A binder at this site must cover greasy methionine and phenylalanine side chains while also satisfying the serines, aspartates and arginine that share the same, largely helical surface. The target is general transcription and DNA repair factor IIH subunit TFB5 from Solanum, and the binder is a nanobody. All structures and outcomes are predictions, untested by experiment.

Target sequence: MVNAVKGLYLSCDIPMTQFIINMNASLPQSQKFIIHVLDNTHLFVRSDMAGMIRSAISDFRDANTYEKPA

Starting nanobody: QWQLVESGGGLVQAGGSLRLSCTASGFTISNYLLGWYRQTAGNEREWVAAITRRGRTGYADSVKGRFTISRDNAKNTVYLQMNSLKPEDTAVYYCAALGLPGPDSGNWGLYWGQGTPVTVSS

Predicted complex (target, then binder):
């Protein structure tokens, strides 16, 4: 299916969505994973990247919201 | 000279265990998300597991409870402990490193090793 792309819908807060967009923009063309930016809180991403993207989200939250005990 | 080199693959009976290792050279893994993917003939690479810089782990449903990812930043190595192996786990396993945007962001991207084959016989 040349025009069919498996994807996953992500719903994130605004800072997280911007982080994911910036991460995607930093990648070489062959590694880009965002299929469609719906708005500032909703993305459609390649399904084979979902696991690594969710891990990156978790990692970003730890770095960005350092209110939790070490 | 950036390399990820997998090892520990081989032939194992169903129900058995293997421990895969992936050692990085030319960079330190401490600033990277790490993961394992696998690929069977004729199929796309399938995500298996990931581990964050602080050690939070995630797994594909097909391997949860059987596989454990870990990292040892001092040895520059990421591991995949595979238990209760099944014939459907037969694949070439690839370690992956994901560079994230940040102050030391000169090496962003998703980087792959050469792969280590795992065969699980029934």
């Amino acid at each position: 299916m040349v025009n069919a792309v498996k994807g996953l819908y992500l719903s994130c807060d605004i800072p997280m969505t911007q982080f994911i967009i910036n991460m995607n923009a930093s990648l070489p063309q062959s590694q880009k994973f965002i299929i469609h930016v719906l708005d500032n809180t909703h993305l459609f991403v390649r399904s084979d990247m979902a696991g690594m993207i969710r891990s990156a989200i978790s990692d970003f939250r730890d770095a960005n919201t350092y209110e939790k005990p070490a | 000279q950036w390399q990820l080199v997998e090892s520990g693959g081989g032939l194992v009976q169903a129900g058995g265990s293997l421990r895969l290792s992936c050692t990085a050279s030319g960079f330190t893994i401490s600033n990277y998300l790490l993961g394992w993917y696998r690929q069977t003939a004729g199929n796309e690479r399938e995500w298996v597991a990931a581990i964050t810089r602080r050690g939070r782990t995630g797994y594909a449903d097909s391997v949860k409870g059987r596989f454990t990812i870990s990292r040892d930043n001092a040895k520059n190595t990421v591991y995949l402990q595979m238990n209760s192996l099944k014939p459907e786990d037969t694949a070439v396993y690839y370690c992956a490193a994901l560079g994230l945007p940040g102050p030391d962001s000169g090496n962003w991207g998703l980087y792959w090793g050469q792969g280590t084959p795992v065969t699980v016989s029934s």

Residues are numbered sequentially along each chain, without an antibody numbering scheme, and belong to the binder unless marked as the target's. Each candidate is made from, and compared with, the baseline, meaning the best design so far.

R53->T, in CDR2, reduces predicted binding. The arginine lies against target D59, forming a salt bridge through its side chain and a hydrogen bond through its backbone. Threonine is short, neutral and branched near the backbone, so it probably cannot cover the aspartate in the same way. The model finds no reliable placement for this candidate.

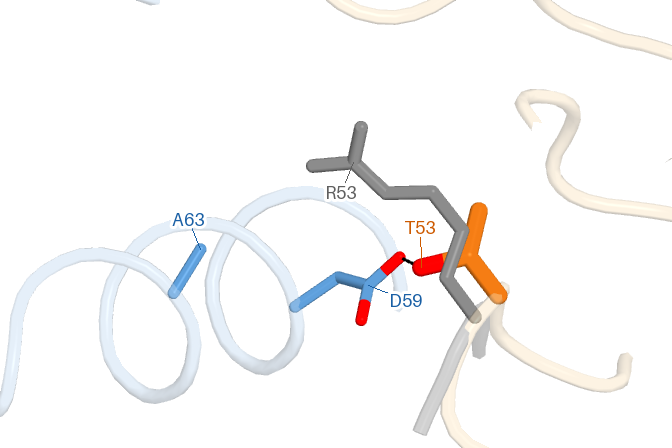
R53->T near target D59 and A63, with the old side chain gray, the new one orange and target residues blue. Only one of the repeated predictions is pictured each time, with dashes for its possible hydrogen bonds; the text goes by what most predictions agree on, which may be fewer bonds.

The neighboring mutation T52->R scores below the baseline. T52 rests against target S55 and D59, and with arginine the binding geometry becomes uncertain. A positive charge might seem suited to the aspartate, but a position this close to the helix may lack room for so long a side chain.

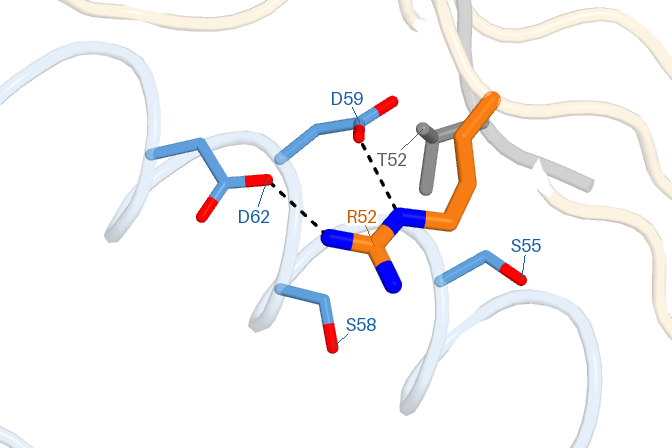
T52->R beside target S55, S58, D59 and D62.

A candidate combining N31->Y, Y32->F, R53->I and N107->P is less likely to bind, by the model, and cannot be placed with confidence. Of the replaced residues, only R53 has a steady partner, target D59. Isoleucine offers that carboxylate no polar group, which makes it a likely cause, although the other mutations could alter CDR1 or CDR3.

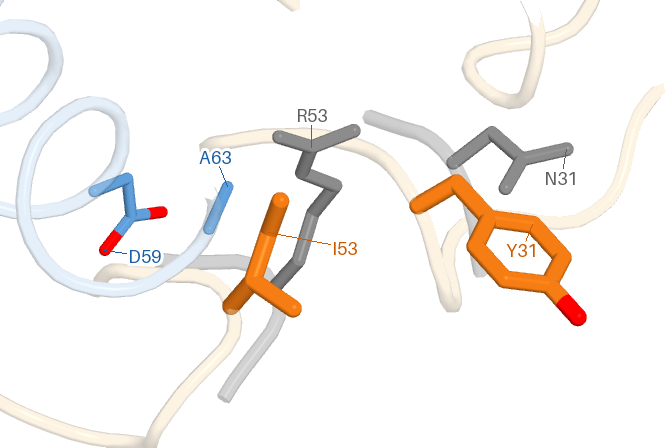
R53->I and N31->Y, with target D59 and A63.

L110->V, in CDR3, is expected to hurt. The leucine side chain meets target M49 while its backbone hydrogen-bonds to target Q31. Valine is also hydrophobic, but it is shorter and may fail to reach the methionine from the same backbone position. The modelled complex is too uncertain to confirm this.

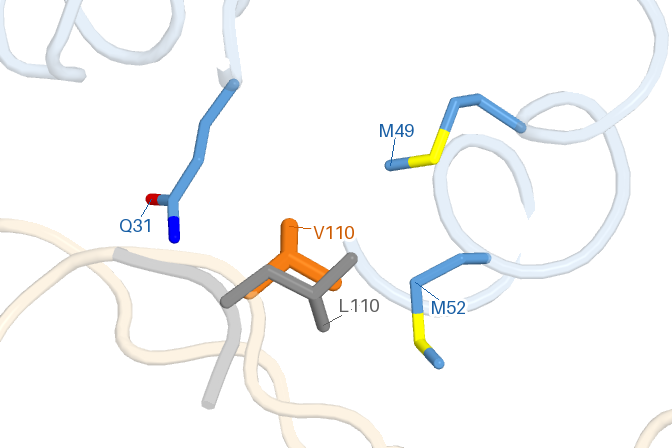
L110->V among target Q31, M49 and M52.

With L33->R, L34->K, G35->K and L100->D, predicted affinity is lower. L33 in CDR1 sits against target A56 and D59, L34 and G35 graze target M52, and L100 in CDR3 lightly contacts a patch that includes target F19 and M23. No dependable binding mode remains, plausibly because so much charge near nonpolar surface is costly to bury or disturbs the nanobody's fold.

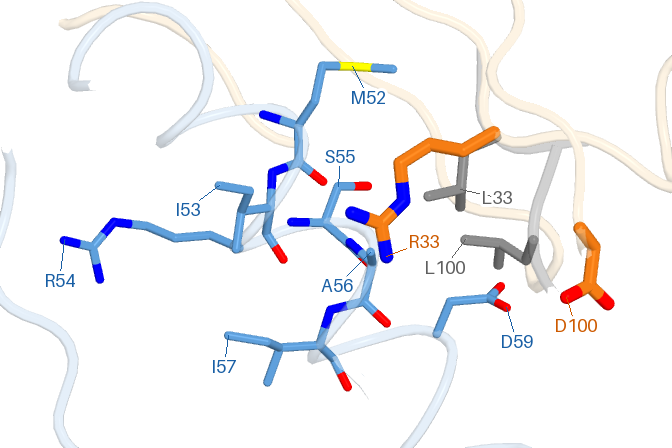
L33->R and L100->D, laid onto the baseline's pose, with target M52, S55, A56 and D59.

R53->I, W108->F and L110->V together reduce predicted binding. The original residues contact target D59, S26, and Q31 and M49, respectively, and every replacement is smaller. The new contacts cannot be read reliably. L110->V is already unfavorable alone, so the result says little about W108->F.

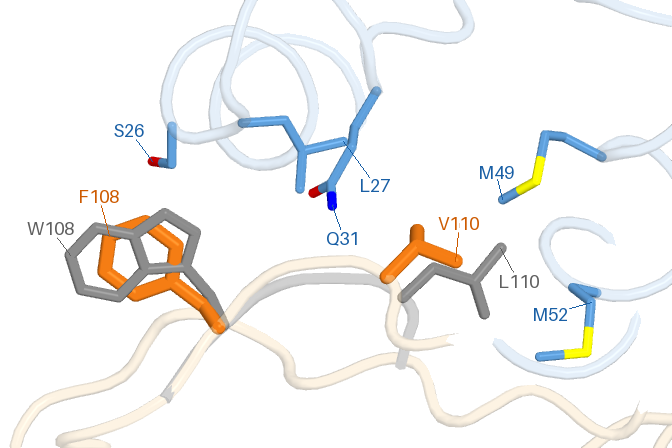
L110->V and W108->F near target S26, L27, Q31, M49 and M52.

G109->K, in CDR3, improves predicted binding and joins the baseline. The glycine brushes target L27 and Q31, and the lysine only brushes L27, so its own contacts do not explain the gain. Its neighbors change more: W108 gains contact with target F19 and trades packing against target S26 for a backbone hydrogen bond, while N107 settles against that serine. Framework W47 loses contact with target M52. Replacing a flexible glycine may favor a loop shape that seats the tryptophan better.

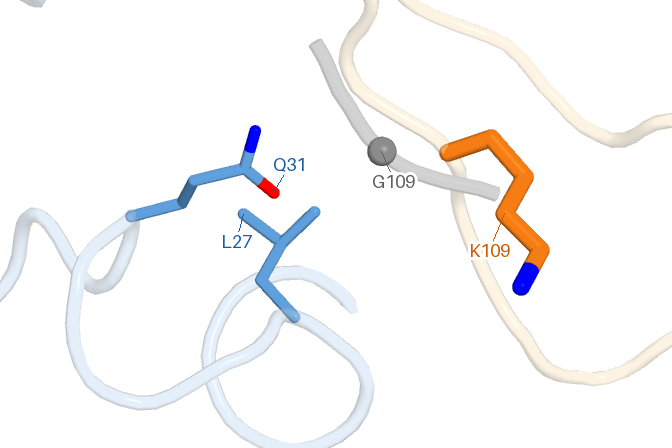
G109->K beside target L27 and Q31.

R56->Y, in CDR2, scores far below this baseline, where the arginine hydrogen-bonds to target S58. With tyrosine the model cannot settle on an arrangement. A rigid, neutral ring is probably a poor substitute for a flexible, positive donor along this acidic stretch of helix.

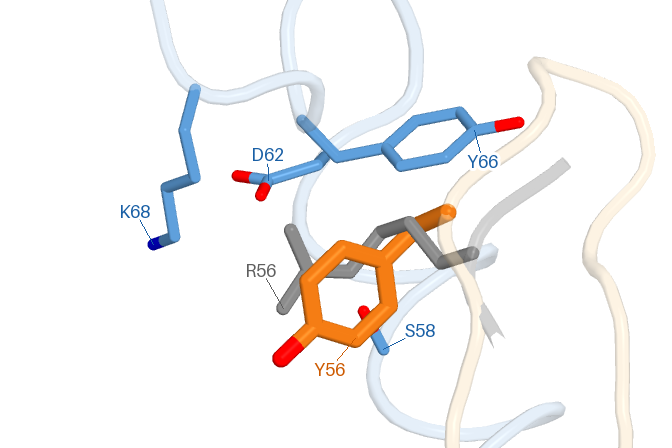
R56->Y with target S58, D62, Y66 and K68.

Predicted affinity is much lower for L33->D, R56->S and G106->S, and the complex is poorly defined. Aspartate would put a negative charge where leucine meets target A56 and D59, and serine at 56 may be too short to reach target S58. G106 only skims target S26. Either of the first two mutations could account for the loss.

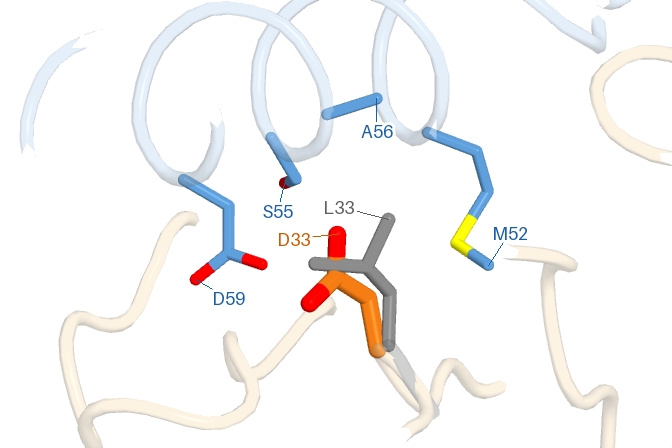
L33->D, laid onto the baseline's pose, with target M52, S55, A56 and D59.

T52->S is expected to help and is carried forward. Where threonine simply rests against target D59, serine hydrogen-bonds to it and makes a backbone hydrogen bond with target S55. Binder R54 also gains a backbone hydrogen bond to target D59. Removing one methyl group seems to let CDR2 fit the helix more closely, consistent with the poor prediction for arginine here.

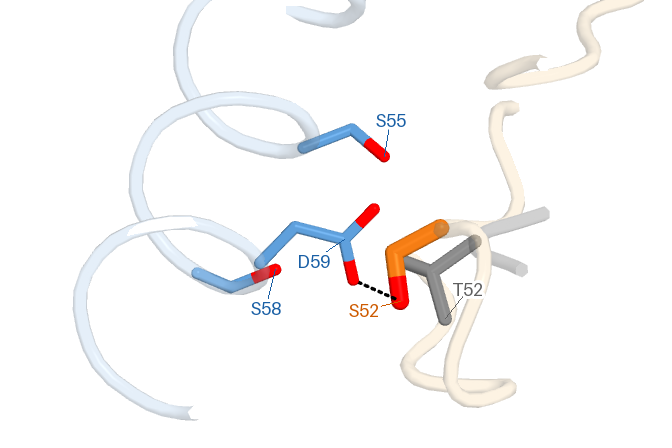
T52->S beside target S55, S58 and D59.

The candidate with L33->P, D104->Y and N107->T is far less likely to bind, by the model. Proline keeps the leucine's contacts with target S55 and A56 but loses target D59. Position 104 has no steady partner either way, and position 107 loses a faint contact with target S26. These changes seem small for so large a drop; proline, which restricts the backbone and lacks an amide hydrogen, may strain CDR1.

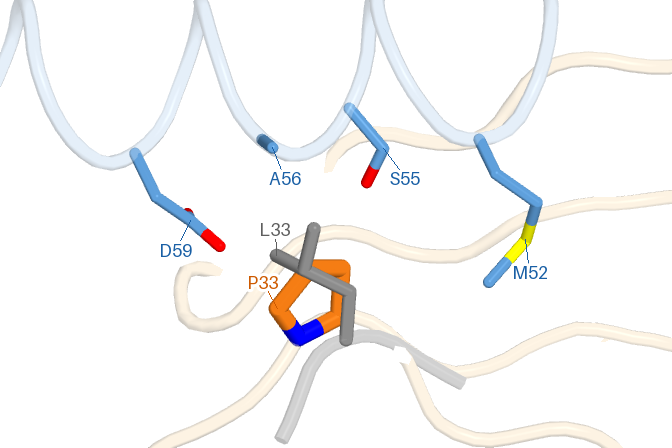
L33->P facing target M52, S55, A56 and D59.

N107->T alone leaves predicted binding essentially unchanged and is not kept. Threonine meets target S26 more fully than asparagine does, without evident benefit. This suggests that the preceding loss owes more to the other two mutations.

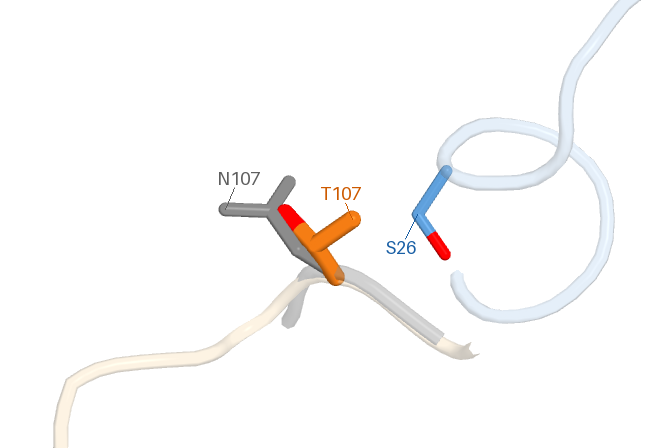
N107->T next to target S26.

G58->D, in CDR2, scores about level with the baseline, which stays as it is. Glycine has no steady contact, whereas aspartate forms a salt bridge with target R54. The attraction may be offset by the cost of taking water away from both charges.

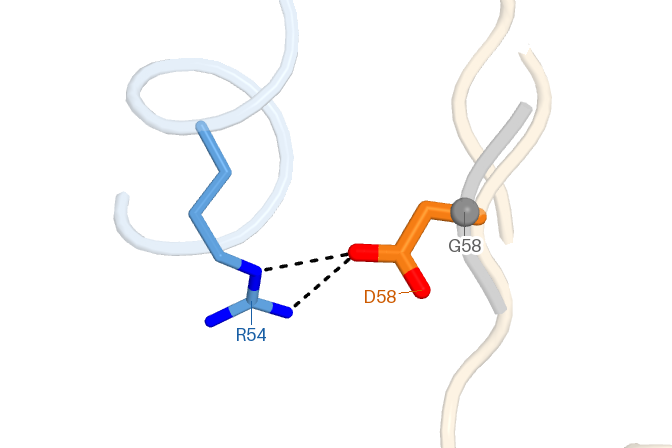
G58->D opposite target R54.

L33->V, G58->D and D104->Y together give higher predicted affinity, and all three enter the baseline. Valine keeps contact with target S55 and A56 and exchanges target D59 for target M52, a more natural partner for a hydrocarbon side chain. D58 again pairs with target R54, S52 gains packing against target S55, and Y104 has no steady contact. Since G58->D alone is neutral, valine is a plausible contributor, but it is not tested separately.

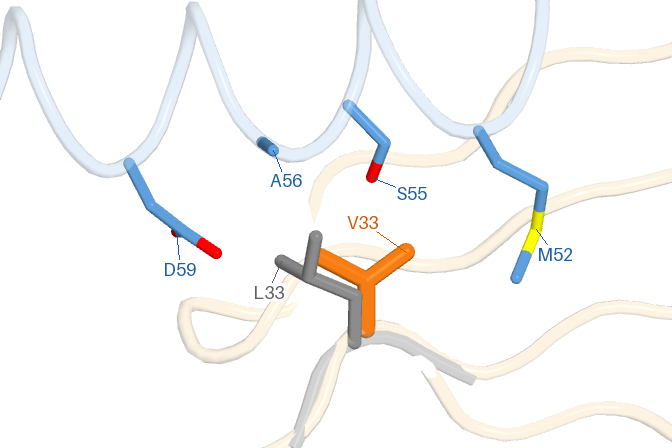
L33->V facing target M52, S55, A56 and D59.

Binder R54->D is expected to hurt. The arginine lies against target D62 and makes a backbone hydrogen bond to target D59; aspartate instead brings a negative charge close to both. S52 loses its packing against target S55, while R56 gains a hydrogen bond to target S58. Repulsion between carboxylates is the simplest reading.

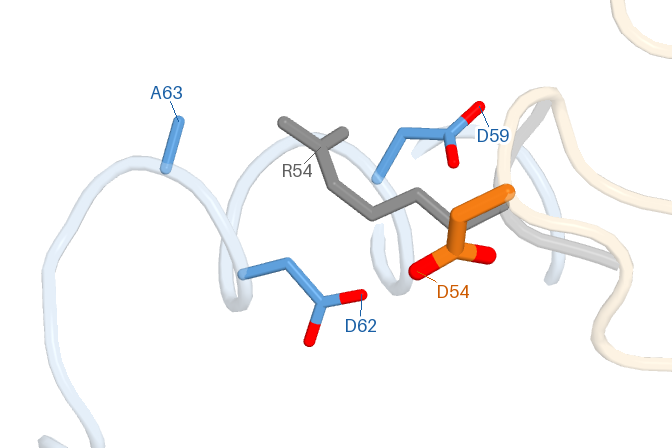
Binder R54->D near target D59, D62 and A63.

A candidate carrying N31->R, G102->S, G106->S and N107->T scores above the baseline and replaces it. The contacts do not explain why. Positions 31 and 102 have no steady partner before or after, position 106 still only grazes target S26, and the contact of position 107 with that serine loosens. R53 even loses its salt bridge to target D59, although its packing and backbone hydrogen bond persist. Loop shape or overall charge may be responsible.

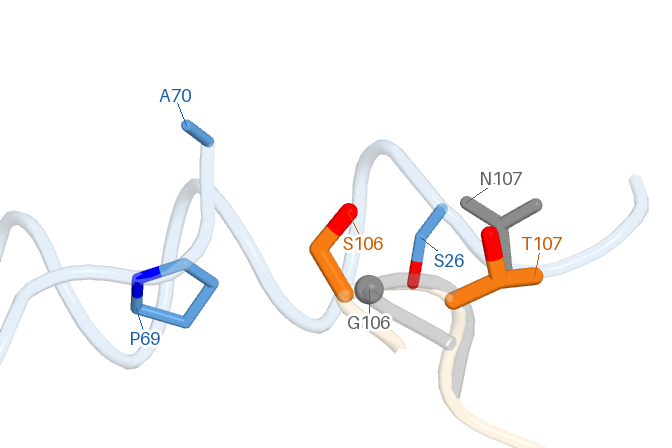
N107->T and G106->S with target S26, P69 and A70.

S52->H, R53->Y, R56->K and L98->W greatly reduce predicted binding and leave no trustworthy complex. In the baseline, S52 hydrogen-bonds to target S55 and D59, R53 also holds D59, R56 forms a salt bridge with target D62, and L98 in CDR3 meets target M52. Three new rings may crowd the interface, although the loss cannot be assigned to any single mutation.

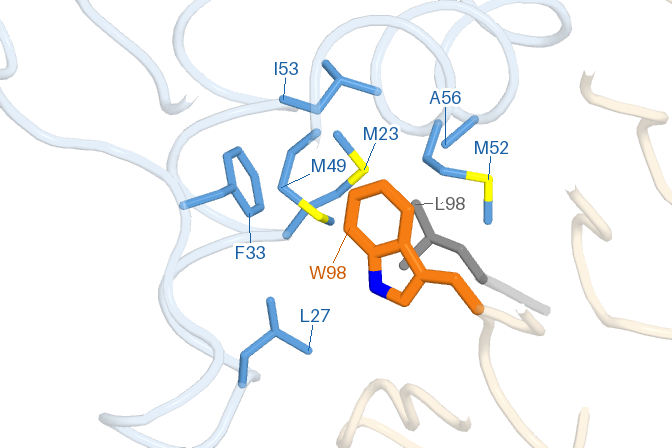
L98->W among target M23, L27, M49, M52 and A56.

With binder R54->S, predicted affinity is about the same, and the baseline keeps its arginine. Serine preserves the backbone hydrogen bond to target D59 and replaces the packing and salt bridge at target D62 with a hydrogen bond. Taken with the aspartate result, this suggests that a neutral donor suffices here, whereas a negative charge is penalized.

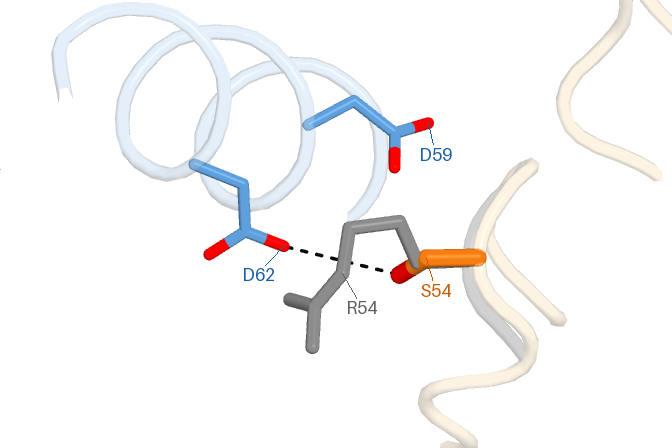
Binder R54->S beside target D59 and D62.

A50->H, R53->Y and R56->Q score far below the baseline. Histidine presses against target G51, M52 and S55, which alanine only skims, and W108 gains contact with target A56. Tyrosine retains the contacts with target D59, but glutamine gives up the salt bridge to target D62 for a faint contact with target S58. The backbone hydrogen bonds of binder S52 and R54 disappear, as does the salt bridge from D58 to target R54. Bulk at 50 may lever CDR2 away from the helix, and the lost charge at 56 may add to the cost.

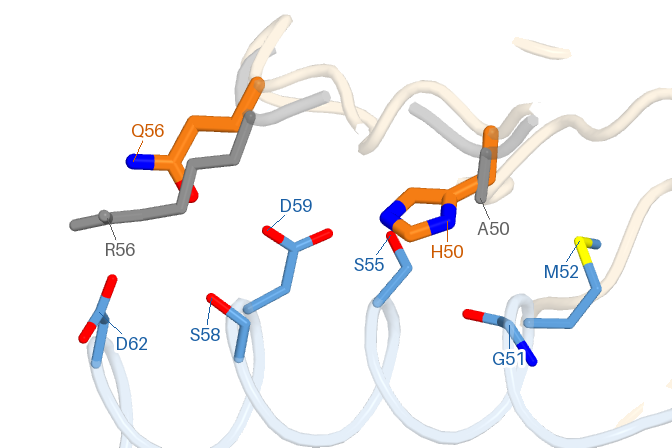
A50->H and R56->Q with target G51, M52, S55, S58, D59 and D62.

The best design overall is the last baseline, carrying N31->R, L33->V, T52->S, G58->D, G102->S, D104->Y, G106->S, N107->T and G109->K. Its predicted binding is far better than that of the starting nanobody, and its interface is modelled with confidence.

Final nanobody: QWQLVESGGGLVQAGGSLRLSCTASGFTISRYVLGWYRQTAGNEREWVAAISRRGRTDYADSVKGRFTISRDNAKNTVYLQMNSLKPEDTAVYYCAALGLPSPYSSTWKLYWGQGTPVTVSS

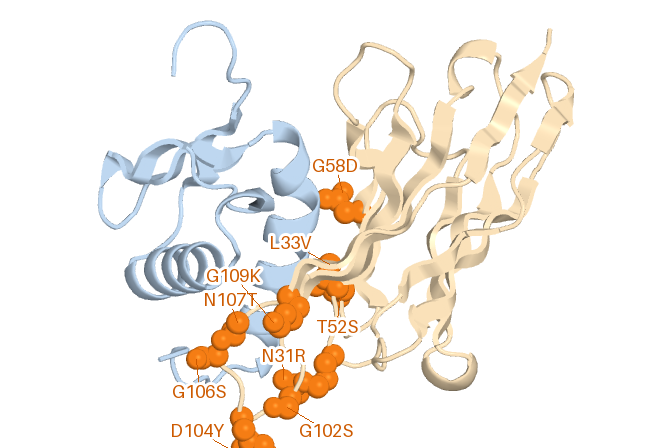
The whole final complex, with the target pale blue, the binder pale orange and side chains that differ from the start as orange spheres.

The predictions favor a polar, closely fitting CDR2 against target S55, D59 and D62. That means a small hydroxyl side chain at 52, arginine at 53 and 56, and a hydrogen-bond donor such as arginine or serine at 54. D58 can pair with target R54, though it brings no computed gain alone.

On the methionine-rich surface, the favored design places V33, Y37 and L98 against target M52, W47 against target G51, and L110 against target M49, with Y37 also hydrogen-bonding to the backbone of target D48. W108 covers target F19, M23 and L27, and lysine is preferred to glycine beside it at 109. Backbone hydrogen bonds tie CDR3 to target S26 and Q31.

The predictions disfavor a negative charge at binder position 54, a long side chain at 52, threonine at 53, tyrosine at 56 and shortening L110 to valine. Less certainly, because these mutations come only in combinations, they also argue against charge or proline at 33 and bulky rings at 50 or 98.